# Reading the interface of a minibinder against a TOG domain-containing protein

The target, a TOG domain-containing protein from Ascaridoidea: SCTRQCWKQHEKIVHEFQYISVIFERFKEKKPTLRDPLIECIDAVAATVNLDTLLDDFTASMDKPNPNIKLQACNFVYRVMKNYSQNCAPKKVIKGVAPLLIKFTSDSDAEVRDAACSALGSMMRLTGEKVMNTFIGNLQEDKVKMKKV

The starting binder: GDDDDDDIKLSPSEIIKLFYFLFQLLILFSDDAEEFKLAAKIARAINKGNIRKVKKLLKKLEKKLDKDDPNYKKIKKVIKRMFKALDKAEKAN

The predicted pose of the binder on its target:
Amino acid sequence: SCTRQCWKQHEKIVHEFQYISVIFERFKEKKPTLRDPLIECIDAVAATVNLDTLLDDFTASMDKPNPNIKLQACNFVYRVMKNYSQNCAPKKVIKGVAPLLIKFTSDSDAEVRDAACSALGSMMRLTGEKVMNTFIGNLQEDKVKMKKV
Amino acid sequence: GDDDDDDIKLSPSEIIKLFYFLFQLLILFSDDAEEFKLAAKIARAINKGNIRKVKKLLKKLEKKLDKDDPNYKKIKKVIKRMFKALDKAEKAN
């Protein structure tokens, strides 16, 4: 079932406190002992909210110039997309983040480029190449095929 | 008197609001990985509605707080308010 149960939504409060931005800003510090706990924090927030309604908050954080924020945002998208089946693809989120991921495939940071390609691949798995191309133009080249065995 | 269909005293939104305020303070100002891990666990427990687990995790967090942290008093005050709200929610059930 693609229907979400959002009967106790608290997205207004998460937005009011700028929670998504607050967590992603901490990735700028590159503190190894905080990396995994911060990932747990953003994943826990994602589990408590409907990301569709906080998409602008997320893309604003994603569009920061810091490579650590970009990397963690790409990895977050990858983790989120793994939780969906093709029948339940979160099309609004995919459409919203795709332009930024395409931009990041040409980022100066190699890890960001690789993470962006992986995130795009995870979204293409859900939507198929044809639908993905309508969101992002003709980006069906080797960048989204980098996940070879 | 003042008849509001919503029970403001027992509102789940007050507990959620206090939690996100607490979580914001920890994420902005803490460098302690255990506090972040506890914060994530509390978020998941709130999402499941597990009041007893939220209280247990808050006690663990309170014991780990650094008394020399400039935000110590503010964090303690928020935790105290959360316990009061959780106690009311638990009694209503």

The site is mostly helical. The binder's first helix lies against target His10, Ile13, Phe17, Tyr19 and Val22, the following loop meets target Arg26 and Lys31, and the second helix covers target Leu34, Pro37, Cys41 and Ala44.

All structures and binding effects here are computed, not measured. Each mutant is built from, and compared with, the running best, initially the starting binder.

## Ile27Tyr/Ala33Val

Binder Ile27 nestles among target Val22, Ile23 and Cys41, while Ala33 grazes target Pro37. Is there room for larger side chains?

Predicted binding is much weaker, with no reliable placement on the target. Tyrosine may overfill the hydrophobic patch, though valine could contribute.

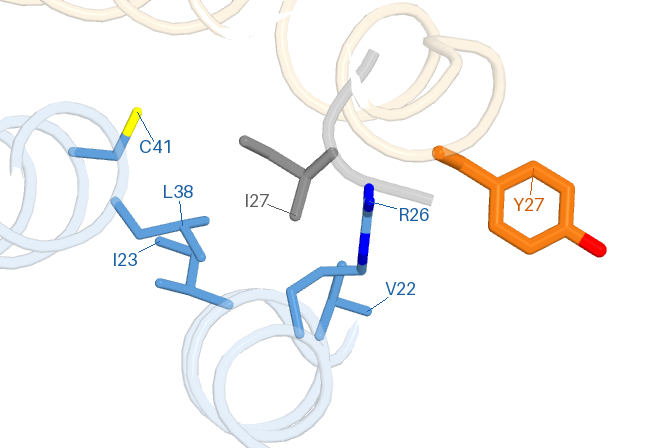
Ile27Tyr, overlaid on the earlier pose, near target Val22, Ile23 and Cys41, with the old side chain gray, the new orange and target residues blue. Throughout, dashed lines are the polar contacts of just the one model drawn; the discussion ignores those that don't recur across predictions.

## Pro12Ile/Leu26Ser

Binder Pro12 has no consistent target contact, and Leu26 only brushes target Arg26. What happens when both change?

The pair is predicted to weaken binding greatly, leaving the arrangement uncertain. Contacts do not explain this; the binder's own fold may suffer.

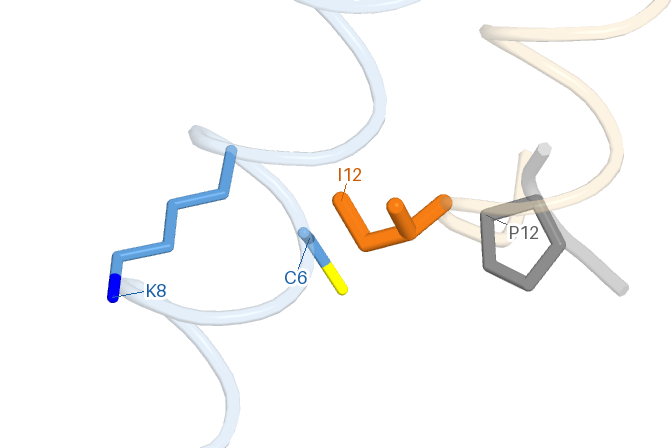
Pro12Ile near target Cys6 and Lys8.

## Ile16Leu/Ala40Lys

Binder Ile16 rests on target His10 and Ile13, and Ala40 on target Glu40 and Cys41. How do an isomer and a positive charge fare?

Predicted binding is sharply reduced, and no dependable pose emerges. Lysine could pair with glutamate, but may be too long for this space.

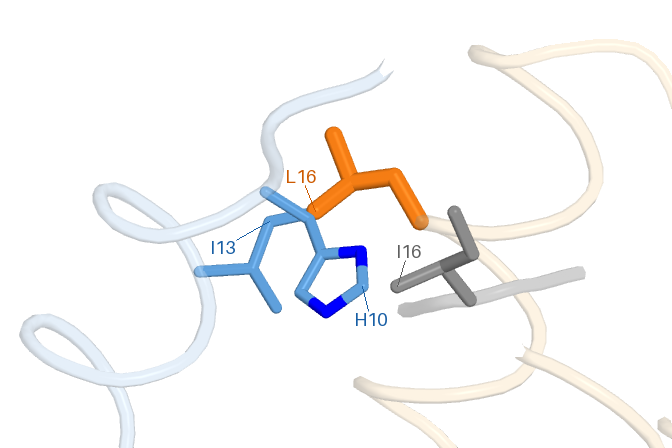
Ile16Leu, overlaid on the earlier pose, beside target His10 and Ile13.

## Leu26Tyr/Phe36Asn

Binder Leu26 skims target Arg26, while Phe36 covers target Leu34, Pro37 and Leu38. What comes of adding one ring and removing another?

This mutant is predicted to bind far more weakly, with its position unresolved. Small, polar asparagine probably covers that greasy surface poorly.

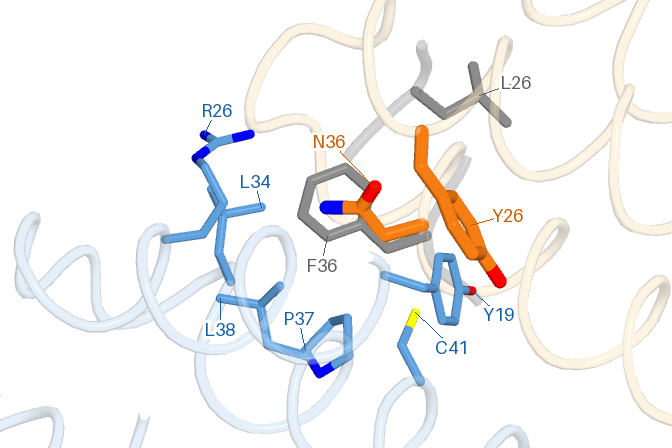
Leu26Tyr/Phe36Asn, overlaid on the earlier pose, near target Arg26, Leu34, Pro37 and Leu38.

## Ala33Leu/Phe36Leu

Binder Ala33 borders the target Leu34 and Pro37 surface that Phe36 occupies. Do two leucines suit it?

Predicted binding is much weaker, without a trustworthy pose. Hydrophobicity alone may not replace the ring, or position 33 may need to stay small.

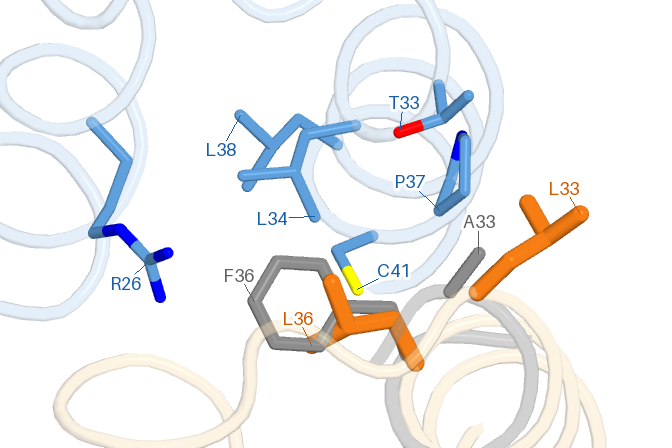
Ala33Leu/Phe36Leu near target Thr33, Leu34 and Pro37.

## Phe23Tyr/Phe29Asp

Binder Phe23 contacts target Tyr19, Cys41 and Val45, and Phe29 lightly touches target Arg26. What does added polarity do?

It is predicted to weaken binding, and the pose is uncertain. Burying a hydroxyl may be costly, as may losing Phe29.

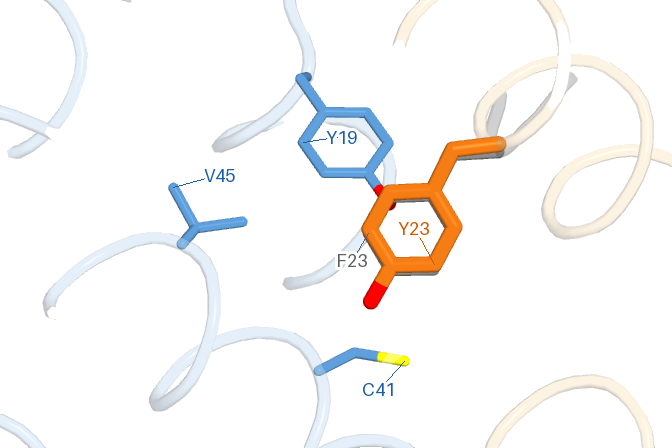
Phe23Tyr beside target Tyr19, Cys41 and Val45.

## Ile16Val/Lys37Arg

Binder Ile16 meets target His10 and Ile13, and Lys37 lies on target Pro37. Do conservative swaps matter?

Predicted binding is improved, and both mutations enter the running best. Val16 keeps the His10 contact, Arg37 grazes target Pro37 and Glu40, and binder Asp31 now also packs against target Lys31. These modest changes offer no clear explanation.

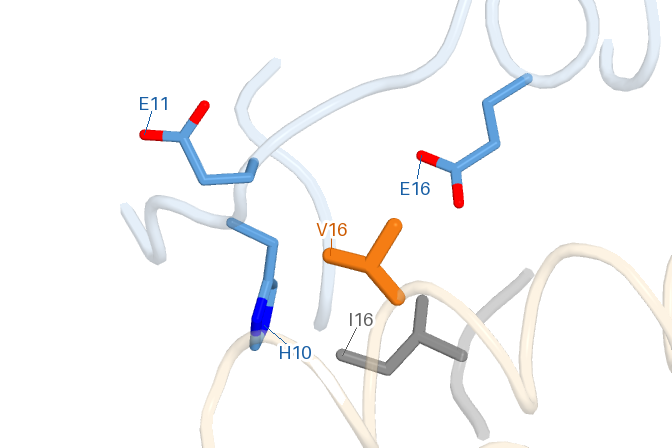
Ile16Val, with the old binder overlaid on the new pose, near target His10, Glu11 and Glu16.

## Asp31Trp/Phe36Asp

Binder Asp31 forms salt bridges with target Arg26 and Lys31, next to Phe36 on target Leu34, Pro37 and Leu38. Can charge and ring trade places?

Predicted binding is far weaker, and no convincing complex forms. Each new side chain seems mismatched: tryptophan cannot form salt bridges, and aspartate faces hydrophobic residues.

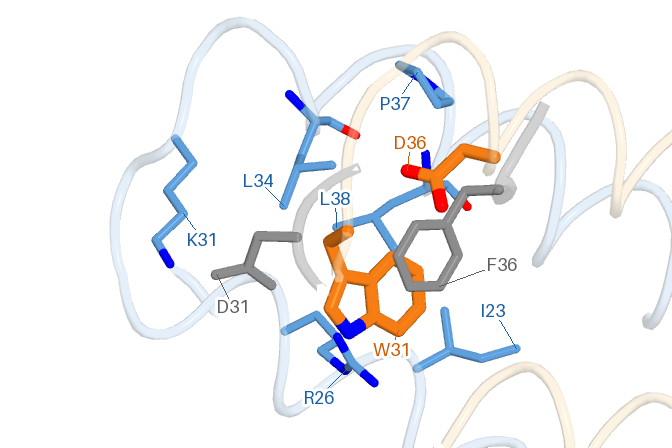
Asp31Trp/Phe36Asp, overlaid on the earlier pose, near target Arg26, Lys31, Leu34 and Leu38.

## Val16Asn/Asp31Glu

Binder Val16 touches target His10, and Asp31 pairs with target Arg26 and Lys31. What do a polar amide and a longer acid bring?

They are predicted to weaken binding greatly. The binder shifts, Asn16 meets target Ile13, and Glu31 lacks both salt bridges and sits near negatively charged target Glu29. Reach may matter as much as charge, though Asn16 could also drive the shift.

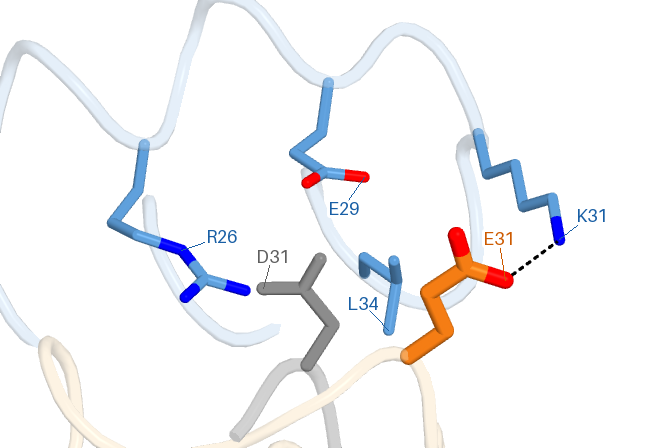
Asp31Glu among target Arg26, Glu29 and Lys31.

## Ala33Asp/Ala40Glu

Binder Ala33 lightly contacts target Thr33, Leu34 and Pro37, and Ala40 faces target Glu40 and Cys41. How do acids fare here?

Predicted binding is greatly reduced, with no credible pose. Crowding and repulsion from target Glu40 are plausible causes.

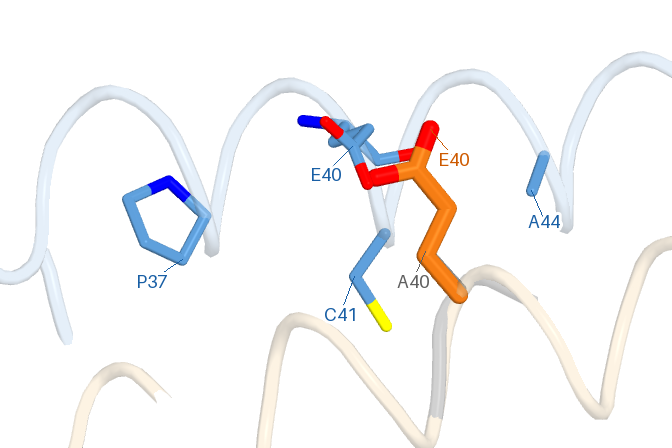
Ala40Glu, overlaid on the earlier pose, near target Glu40, Cys41 and Ala44.

## Phe19Tyr/Ala40Gln

Binder Phe19 leans on target Thr48, and Ala40 on target Glu40 and Cys41. Are neutral polar groups accommodated?

The mutant is predicted to bind much more weakly and cannot be placed reliably. Positive, negative and neutral replacements for Ala40 all accompany losses, suggesting a size limit, although none is tested alone.

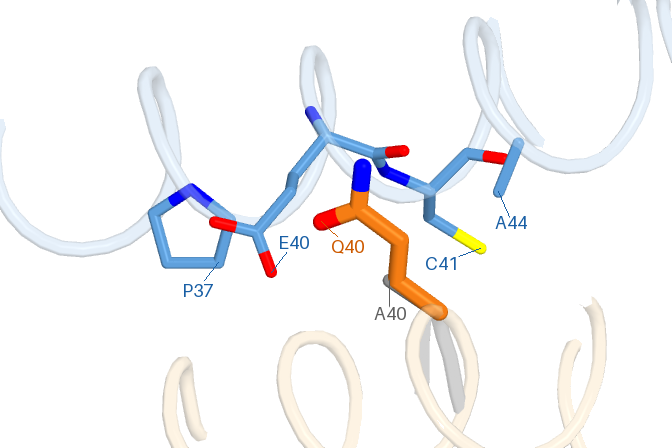
Ala40Gln, overlaid on the earlier pose, near target Pro37, Glu40 and Cys41.

## Ala43Thr/Ile46Leu

Binder Ala43 just reaches target Ala44 and Thr48, while Ile46 has no regular partner. What follows from reshaping them?

Predicted binding is much stronger, and the running best takes both mutations. Thr43 settles against target Ala44, and Leu46 reaches target Trp7. Binder Lys17 gains a salt bridge to target Glu16, and both it and binder Phe21 gain contact with target Phe17. Fuller packing may seat both helices better.

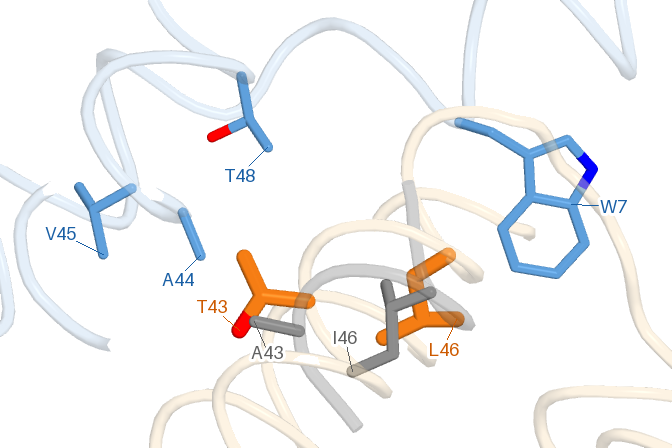
Ala43Thr/Ile46Leu near target Trp7, Ala44 and Thr48.

## Ser13Trp/Phe23Glu

Binder Ser13 brushes target Cys6 and Ile13, while Phe23 sits against target Tyr19 and Cys41. What if one gains a ring and the other a charge?

Predicted binding is far weaker. Trp13 contacts target Ile13 and Glu23 hydrogen-bonds to the backbone of target Gln18, but the binder moves and its Lys17 salt bridge disappears. As with tyrosine, polarity at position 23 may be unwelcome.

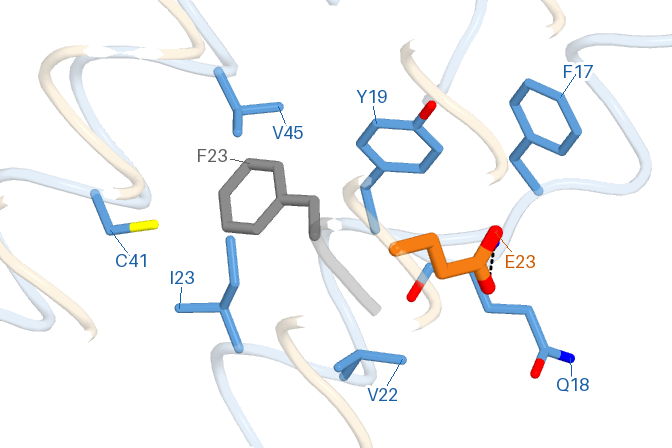
Phe23Glu near target Gln18, Tyr19 and Cys41.

## Lys17His/Phe21Tyr

Binder Lys17 pairs with target Glu16 and touches target Ile13 and Phe17; binder Phe21 also meets Phe17. How do different rings and polar groups compare?

Predicted binding is essentially unchanged, so the running best stays. The packing persists, and His17 hydrogen-bonds to Glu16, perhaps standing in for the salt bridge.

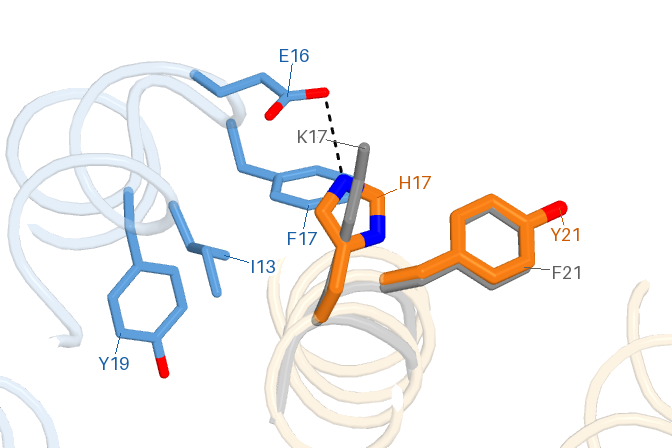
Lys17His/Phe21Tyr near target Ile13, Glu16 and Phe17.

## Asp31Asn/Arg44Trp

Binder Asp31 bridges target Arg26 and Lys31, and Arg44 lies against target Ala44. What does removing both charges do?

It is predicted to weaken binding greatly. Asn31 hydrogen-bonds to Arg26 and Trp44 adds contact with target Ala47, but the salt bridges of binder residues 31 and 17 are gone. The added packing apparently cannot compensate.

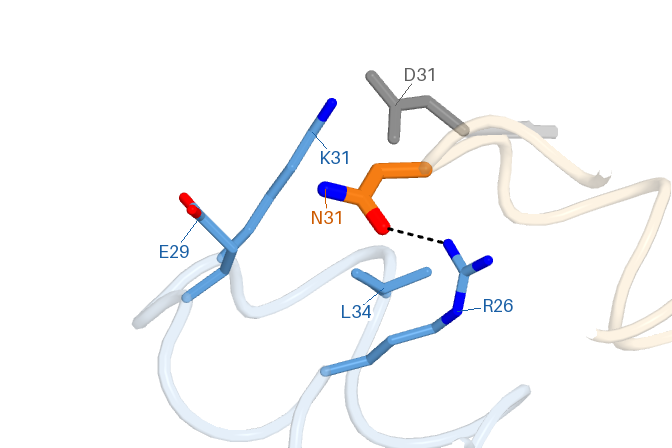
Asp31Asn among target Arg26, Glu29 and Lys31.

## Phe21Tyr/Leu28Lys

Binder Phe21 rests on target Phe17, and Leu28 on target Val22. How do more polar replacements fare?

This mutant is predicted to bind more tightly and becomes the running best. Both contacts remain, and binder Ile27 regains target Cys41. Lysine's hydrocarbon stem may pack while its charge stays in water. Tyr21 earlier accompanied no change, which hints at Lys28 without isolating it.

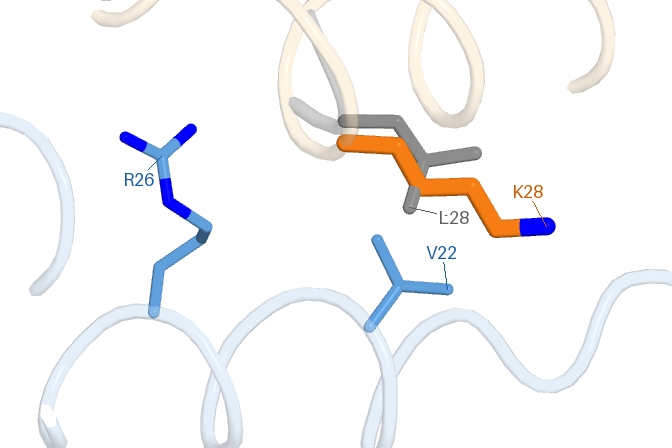
Leu28Lys beside target Val22 and Arg26.

## The resulting design

The overall best carries Ile16Val/Phe21Tyr/Leu28Lys/Lys37Arg/Ala43Thr/Ile46Leu. It is predicted to bind much more tightly than the starting binder, with a confidently modelled interface.

Its sequence: GDDDDDDIKLSPSEIVKLFYYLFQLLIKFSDDAEEFRLAAKITRALNKGNIRKVKKLLKKLEKKLDKDDPNYKKIKKVIKRMFKALDKAEKAN

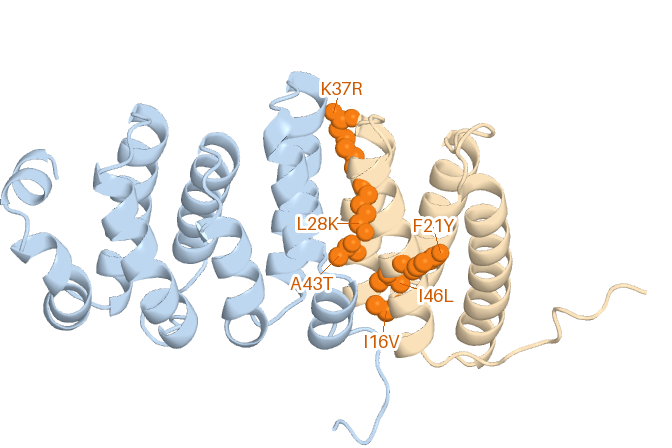
The final complex, with the target pale blue, the binder pale orange and side chains that differ from the start as orange spheres.

## What this target wants

Because mutations come in pairs, individual preferences are inferences. The predictions favor a hydrophobic center: binder Phe23 on target Tyr19, Ile27 among target Val22, Ile23 and Cys41, and Phe36 over target Leu34, Pro37 and Leu38. Binder Tyr20, never varied, hydrogen-bonds to target His10 and packs widely around it.

They also favor a short acid at binder position 31 for target Arg26 and Lys31, a partner for target Glu16 at 17, and small alanines at 33 and 40. Compact Val16, Thr43 against target Ala44 and Leu46 against target Trp7 complete the packing, while positions 21 and 28 accept polar tips.

The predictions argue against enlarging binder residues 27, 33 or 40, putting polar groups at 23 or 36, and lengthening or neutralizing Asp31. Even residues with little target contact, such as binder Pro12 and Leu26, deserve caution.